Researcher: The target is an RNA methyltransferase from Phycisphaerales: MPTHDQIAELIRTHVKRRRGVFEKNMFGGTAFMVNGNMFCGTVKDKLVVRLGNEGAAEALREPHTSKMTFTGKAIRSMVYVDARKVRAPGLRKWIDRGLSFARTLPAK

The starting minibinder is: DEEFTILQFHLLYYTMELKEEVEKDGKKFFIFYFKENDLYFLLVYDPKTNTLRVKAADSYEEAEKAKNANFNLP

Predicted complex (target, then binder):
């Protein structure tokens, strides 16, 4: 069962040479940023990917994804990806989809 | 599950608009606007215990009222 740290390391290794990508650490967690915009990260044993409302809705039709909620409210722009069921090549595809979305956002 | 919630907040932090930040009695109070859902979140972070309390609100006024009530909590 992949740990939070193992998923974070997979992300880190996959994106380490991408222009404008950096990490932010807070509250014991790691968020991955491109030009100041978060595009993915981890919560426990799940990959979190930011896809925007339309991209997230499409992603929820694919296997091994689930809705993210925060205090009972739906977070429509992001999805969980089950890292126990999606293997590394598939996780890398999800990471790239998040990166592509976040690059459409204004730099911060 | 407190750890789960604070990890979720960390990711959301970078996607929300900070409307208000106040420090009082060693605690940090935040009101964030989450444009994608048109929601406000009131967060109270206690660095002494590394704990986070979160409350969703449908308006800025509702978040402000909740913040003011939390200022009076023991």
């Amino acid at each position: 069962m992949p740990t939070h740290d193992q998923i974070a390391e997979l992300i880190r290794t996959h994106v380490k040479r991408r222009r404008g990508v950096f990490e932010k650490n807070m509250f014991g967690g790691t968020a991955f940023m491109v030009n100041g915009n978060m595009f993915c990260g981890t919560v426990k044993d799940k990959l979190v990917v930011r896809l925007g409302n339309e991209g997230a809705a499409e992603a929820l039709r694919e296997p091994h994804t689930s809705k993210m909620t925060f205090t009972g409210k739906a977070i429509r722009s992001m999805v969980y990806v089950d890292a126990r069921k999606v293997r590394a090549p598939g996780l890398r595809k999800w990471i790239d989809r998040g990166l592509s979305f976040a690059r459409t956002l204004p730099a911060k | 599950d407190e750890e789960f919630t604070i990890l979720q907040f960390h990711l959301l932090y970078y996607t929300m608009e900070l409307k208000e930040e106040v420090e009082k009695d060693g605690k940090k109070f935040f009101i964030f606007y989450f444009k994608e859902n048109d929601l406000y979140f009131l967060l109270v972070y206690d660095p002494k215990t590394n704990t986070l309390r979160v409350k969703a609100a449908d308006s800025y006024e509702e978040a402000e009222k909740a913040k003011n009530a939390n200022f009076n909590l023991p």

Modeller: All structures and outcomes here are computed predictions rather than measurements, and real binding may differ.

Researcher: Binder F4 rests against target V43 and K44, and binder V54 against target F70 and T71. Does F4E/V54A make the binder stick better?

Modeller: Yes, predicted binding improves, and this becomes the current lead. E4 hydrogen-bonds to target Y80, while binder A54 and L43 touch target F70. The new bond may help, though neither replacement is tested alone.

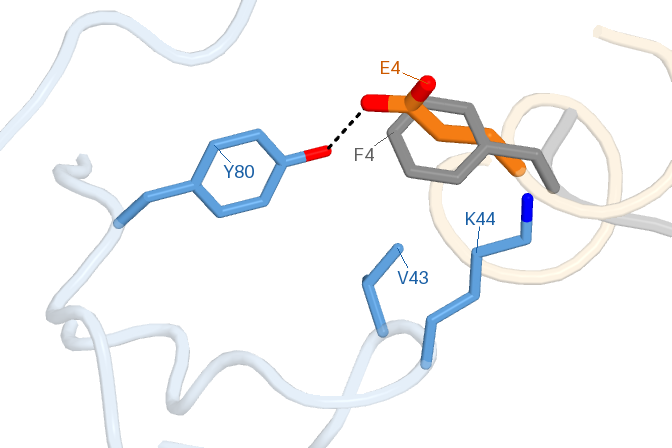
F4E beside target V43, K44 and Y80, with the old side chain gray, the new one orange and target residues blue. Throughout, dashed lines are the polar contacts of just the one model drawn; only those that persist from model to model count as bonds in the text.

Researcher: Binder L7 touches target V43, and binder K55 grazes target T71. What's the likely effect of L7F/K55Y?

Modeller: A predicted loss in binding. F7 adds target G28 and G29, but binder E3 leaves target K44, and Y55 remains peripheral. The ring at position 7 may be too bulky.

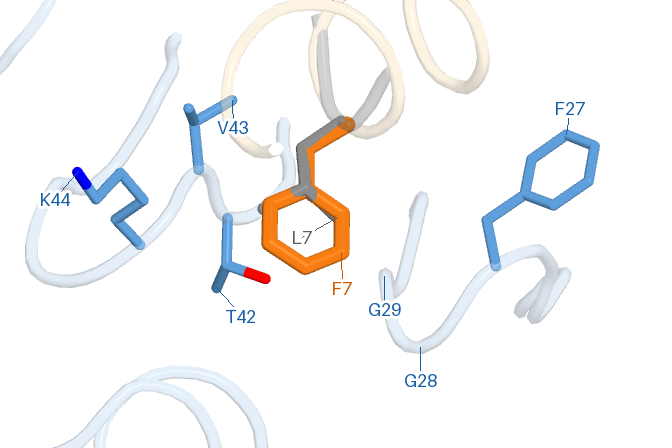
L7F near target G28, G29 and V43.

Researcher: Binder L11 meets target A31, G41 and V48; binder L12 meets target M68, F70, I75 and M78. How does L11I/L12I change affinity?

Modeller: It is expected to lower it. I11 adds target M38, but I12 loses M68 and I75. Branching near the backbone may fit this greasy surface less well.

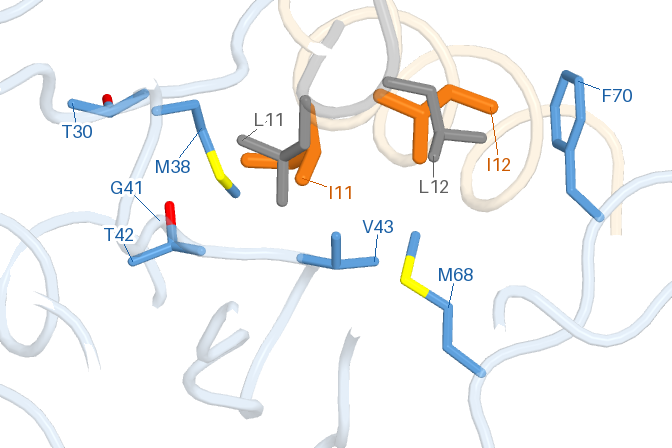
L11I/L12I with target M38, G41, M68 and F70.

Researcher: Binder D1 forms a salt bridge with target K44, and binder A56 touches target K73. What's the outcome of D1T/A56L?

Modeller: A reduction in modelled binding. L56 reaches nothing new, and neutral T1 gives up the salt bridge, a plausible cost.

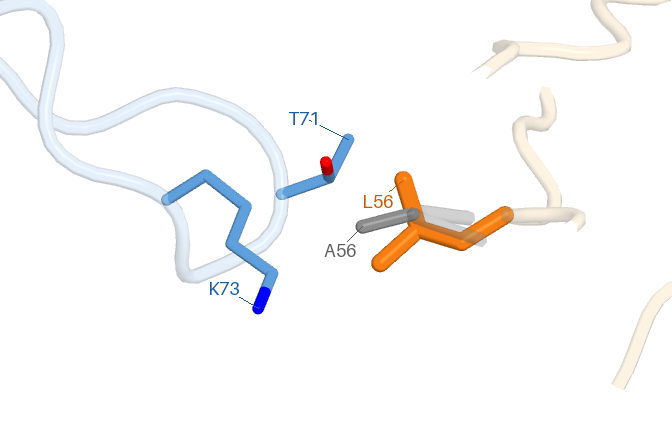
A56L beside target T71 and K73.

Researcher: Binder E4 bonds to target Y80, and binder Y45 lies against target F27. Does E4F/Y45P bind more tightly than the current lead?

Modeller: No, predicted binding is weaker. F4 returns to target V43 and K44 without the hydrogen bond. P45 scarcely reaches F27, and proline may also disturb its strand.

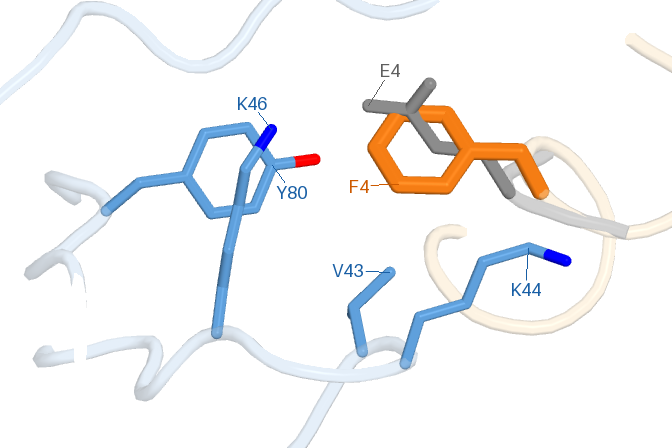
E4F among target V43, K44, K46 and Y80.

Researcher: Binder Q8 hydrogen-bonds to target Y80 and the T69 backbone; binder L11 sits against target A31, G41 and V48. Does Q8L/L11M give better affinity?

Modeller: No, poorer computed affinity. L8 touches target F70 and Y80, while M11 trades target V48 for T30 and M38. Leucine cannot make glutamine's hydrogen bonds, which probably matters.

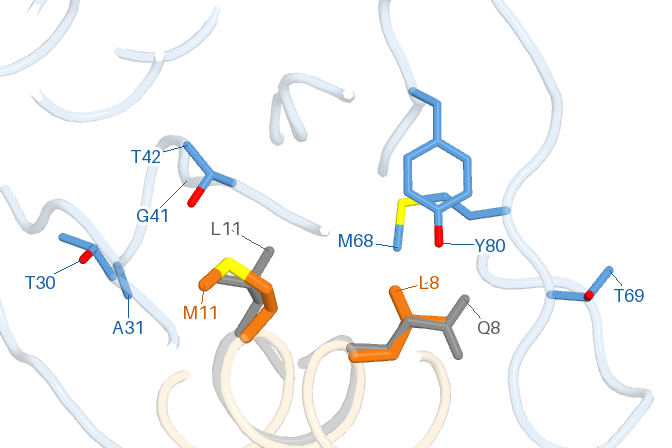
Q8L/L11M with target T30, A31, T69 and Y80.

Researcher: Binder E3 touches target K44, binder L7 target V43, and binder L12 the patch around target M68. Does E3D/L7I/L12M strengthen binding?

Modeller: No, predicted binding worsens. I7 and M12 keep the same partners, while the shorter D3 nearly loses K44 and binder L43 leaves target F70. Those small losses may contribute.

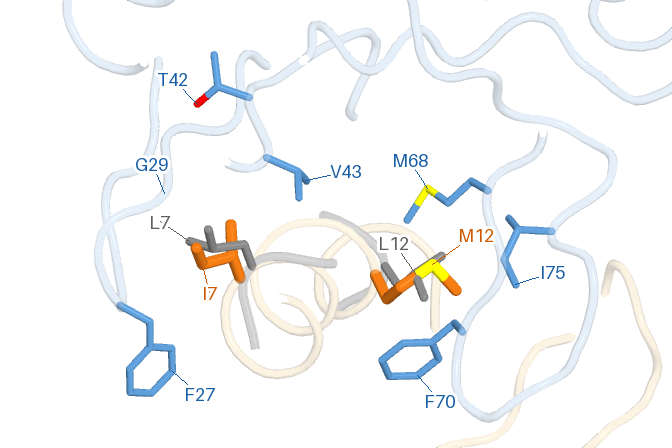
L7I/L12M near target V43, M68, F70 and I75.

Researcher: Binder L12 covers that same patch, binder N37 bonds to the target A74 backbone, and binder A54 touches target F70. What's the likely effect of L12I/N37I/A54H?

Modeller: A loss in binding is expected. I12 again misses target I75, I37 exchanges the bond for contact with target K73, and H54 finds no stable partner. Any of these could be responsible.

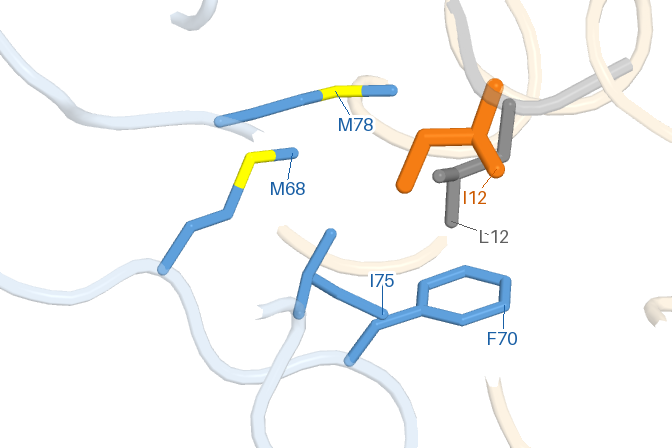
L12I among target M68, F70, I75 and M78.

Researcher: Binder E3 meets target K44, and binder Q8 bridges target T69 and Y80. How does E3D/Q8N change affinity?

Modeller: Predicted affinity falls. D3 disengages, and N8 keeps the Y80 bond but loses target T69 and F70. Both retain their chemistry, so the problem is probably reach.

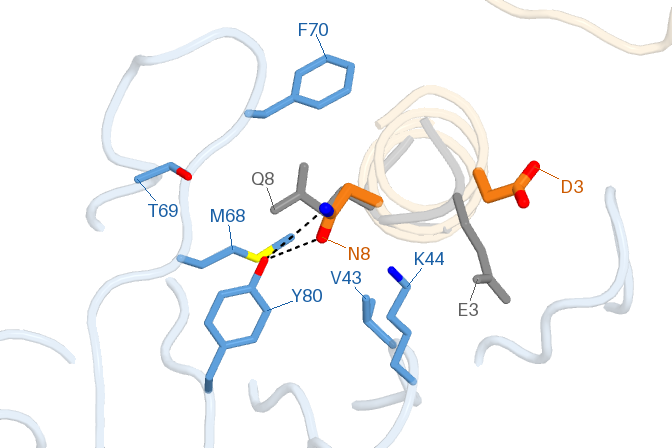
E3D/Q8N with target K44, T69, F70 and Y80.

Researcher: Binder N37 bonds to the target A74 backbone, and binder N50 brushes target F27. What's the outcome of N37Y/N50L?

Modeller: Reduced binding in the prediction. Y37 keeps the bond and adds target R76, while L50 has no lasting contact. Binder A54 and A56 lose target F70 and K73, suggesting their strand sits less snugly.

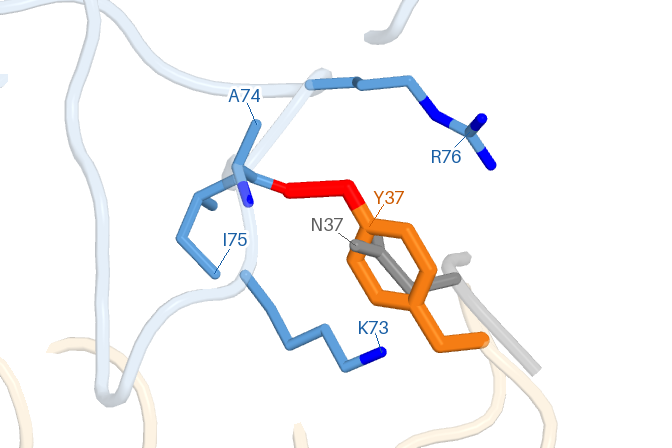
N37Y beside target A74 and R76.

Researcher: Binder F9 touches target F27 and F70. Binder Y14 touches target K24, A31 and M33, and its backbone bonds to target K108. Does F9V/Y14F bind more tightly?

Modeller: No, modelled binding is weaker. V9 keeps both partners with less surface, and F14 adds target M26 but loses the backbone bond. Either change could hurt.

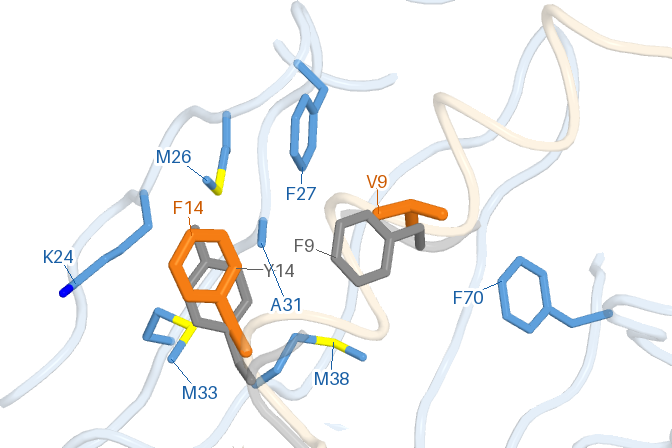
F9V/Y14F with target K24, M26, F27, M33 and F70.

Researcher: Binder D1 pairs with target K44, binder E4 bonds to target Y80, and binder E36 engages target R50, R76 and S77. Does D1E/E4D/E36Y give better affinity?

Modeller: No, predicted affinity is far poorer. E1 disengages, D4 touches K44 instead of bonding to Y80, and Y36 only skims S77. Losing salt bridges and hydrogen bonds together probably explains the large drop.

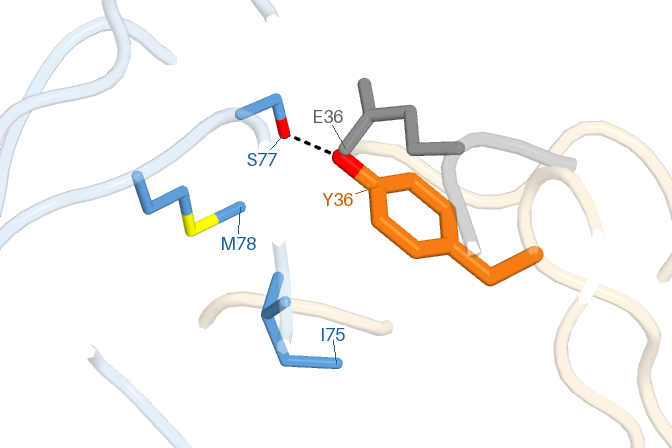
E36Y near target I75, S77 and M78, with the old binder overlaid on the new pose.

Researcher: Binder L7 meets target V43, binder F9 meets target F27 and F70, and binder Y13 has no stable partner. Does L7I/F9L/Y13P make the binder stick better?

Modeller: No, computed binding is much worse. I7 adds target K44 and L9 loses F27. P13 makes no stable contact either, but proline probably disrupts the main binding helix.

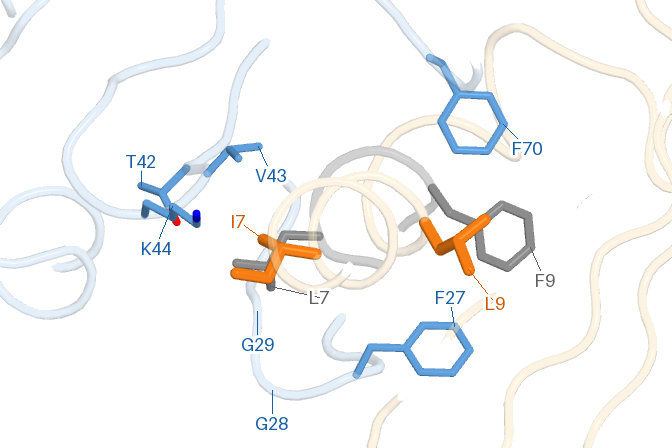
L7I/F9L with target F27, V43, K44 and F70.

Researcher: Binder F9 and L12 share target F70, while binder Y14 lies against target K24, A31 and M33. What's the likely effect of F9L/L12Y/Y14D?

Modeller: A predicted loss. L9 keeps its partners, Y12 loses target M68, and D14 forms a salt bridge with K24 but leaves A31. The charge pair apparently cannot offset poorer hydrophobic packing.

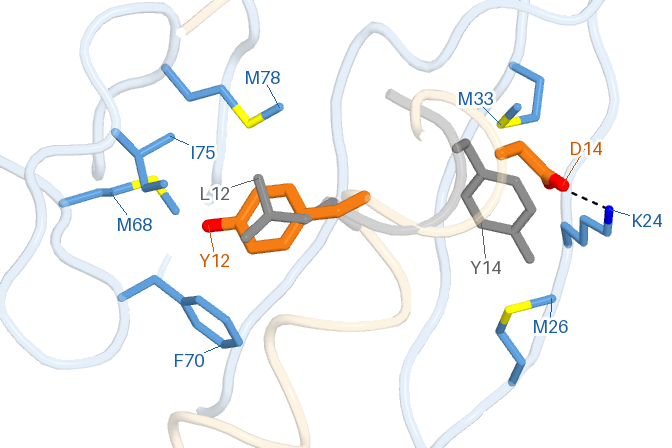
L12Y/Y14D among target K24, M33, M68 and F70.

Researcher: Binder H10 contacts target N25, M26, F27, T30 and A31, bonding to the M26 backbone. Binder Y14 sits by target K24 and M33, and binder A57 lacks a partner. How does H10F/Y14W/A57F change affinity?

Modeller: It is expected to raise it, making this candidate the current lead. F10 touches M26 and F27, W14 retains K24, M33 and the backbone bond to target K108, and F57 grazes target K73. Greasier rings may suit these methionines, though no single replacement can take the credit.

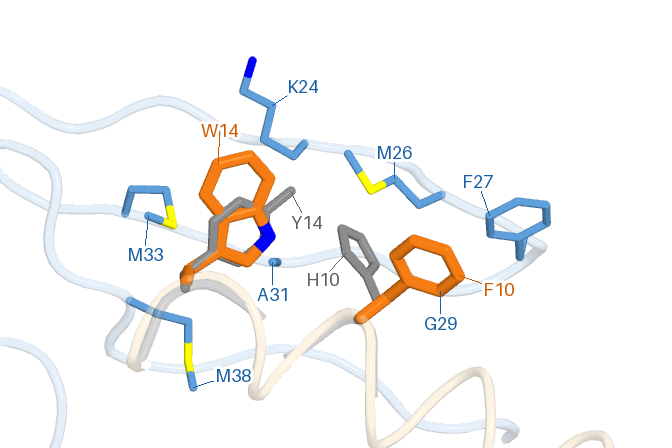
H10F/Y14W with target K24, M26, F27 and M33.

Researcher: Binder E4 bonds to target Y80, and binder K19 has no lasting target contact. What's the outcome of E4Y/K19L?

Modeller: An improvement in predicted binding, so both carry forward. Y4 lies against target V43 and K44 and hydrogen-bonds to target K46 and Y80. Tyrosine seems to combine phenylalanine's packing with glutamate's bonding. L19 stays off the interface but could contribute indirectly.

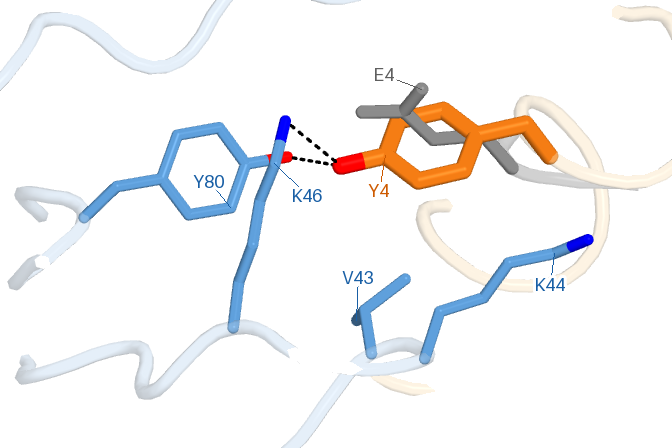
E4Y among target V43, K44, K46 and Y80.

Researcher: Binder Y4 holds those contacts, binder T5 touches target F70, and binder T15 meets target M38, R50 and M78. Does Y4E/T5I/T15M bind more tightly?

Modeller: No, weaker binding is predicted. I5 adds target T71 and M15 keeps the same partners, but E4 loses target K44 and K46, the likeliest cost.

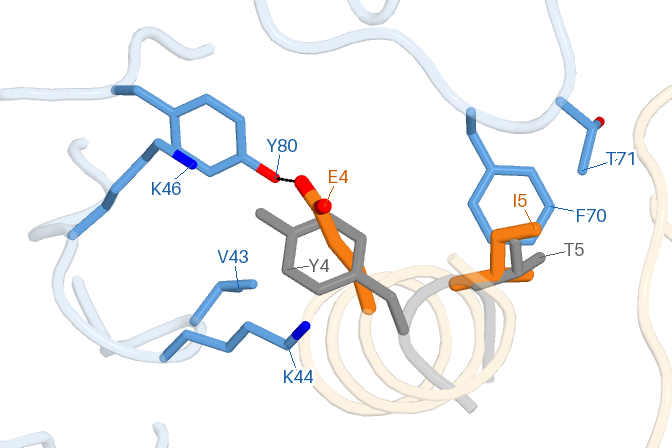
Y4E/T5I with target K44, K46, F70, T71 and Y80.

Researcher: Binder F9 touches target F70, and binder L52 touches target F27. Does F9I/L52V give better affinity than the current lead?

Modeller: No, poorer modelled affinity. I9 still meets F70, but V52 no longer holds F27. The smaller side chains may cover these rings less well.

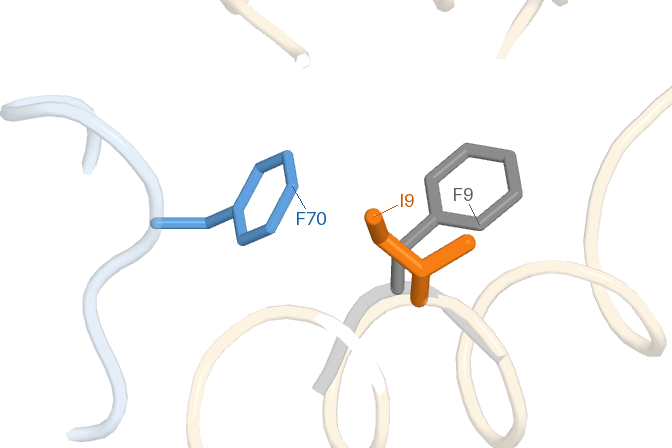
F9I beside target F70.

Researcher: Binder L11 meets target A31, M38, V43 and V48, while binder L12 and F41 meet the patch around target F70. Does L11I/L12K/F41G improve binding?

Modeller: No, predicted binding is far worse, and the binder sits differently. I11 and G41 lose their contacts, and K12 merely brushes target M26. A charge facing the hydrophobic patch, together with the missing ring, plausibly undoes the interface.

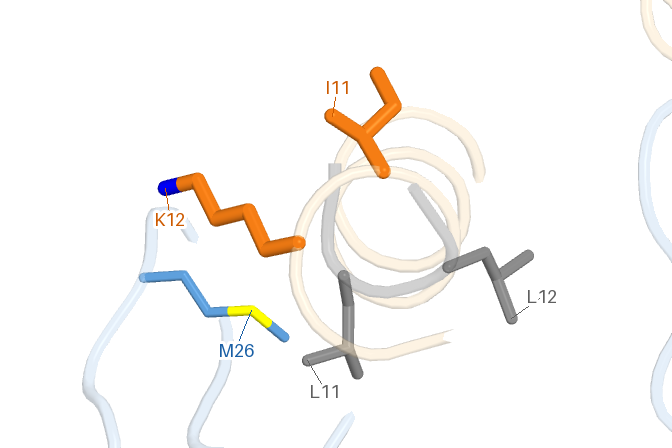
L11I/L12K with target M26, the old binder overlaid on the new pose.

Researcher: Which candidate is best overall?

Modeller: The one carrying F4Y/H10F/Y14W/K19L/V54A/A57F relative to the start. It is predicted to bind far better, with a confidently modelled interface.

Its sequence is: DEEYTILQFFLLYWTMELLEEVEKDGKKFFIFYFKENDLYFLLVYDPKTNTLRAKAFDSYEEAEKAKNANFNLP

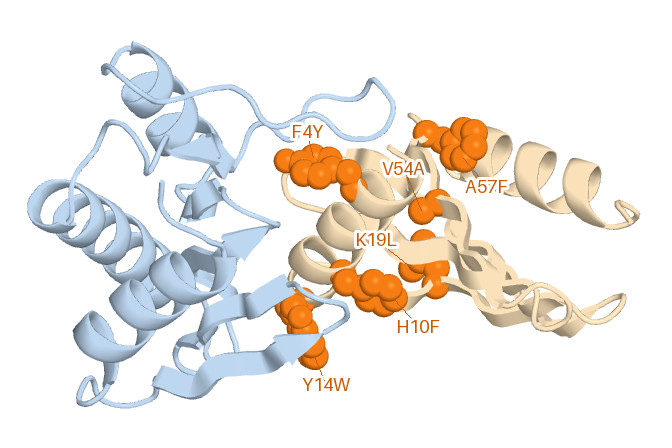
The final complex, with the target pale blue, the binder pale orange and side chains that differ from the start as orange spheres.

Researcher: What does this target want from a binder?

Modeller: The predictions favor an intact first helix with a hydrophobic center: binder L11 against target A31, M38, V43 and V48, and binder L12 against target M68, F70, I75 and M78. Around it they favor aromatic rings, with binder F9 and F41 on target F70, and binder F10 and W14 around target M26.

Polar groups appear to need reach: binder Y4 to target K46 and Y80, binder Q8 to target T69 and Y80, and binder E36 to target R50.

The predictions disfavor shortening those side chains, removing salt bridges, introducing proline into a helix or strand, and replacing the central leucines, especially with a charge at position 12. Since every candidate combines replacements, each preference remains an inference.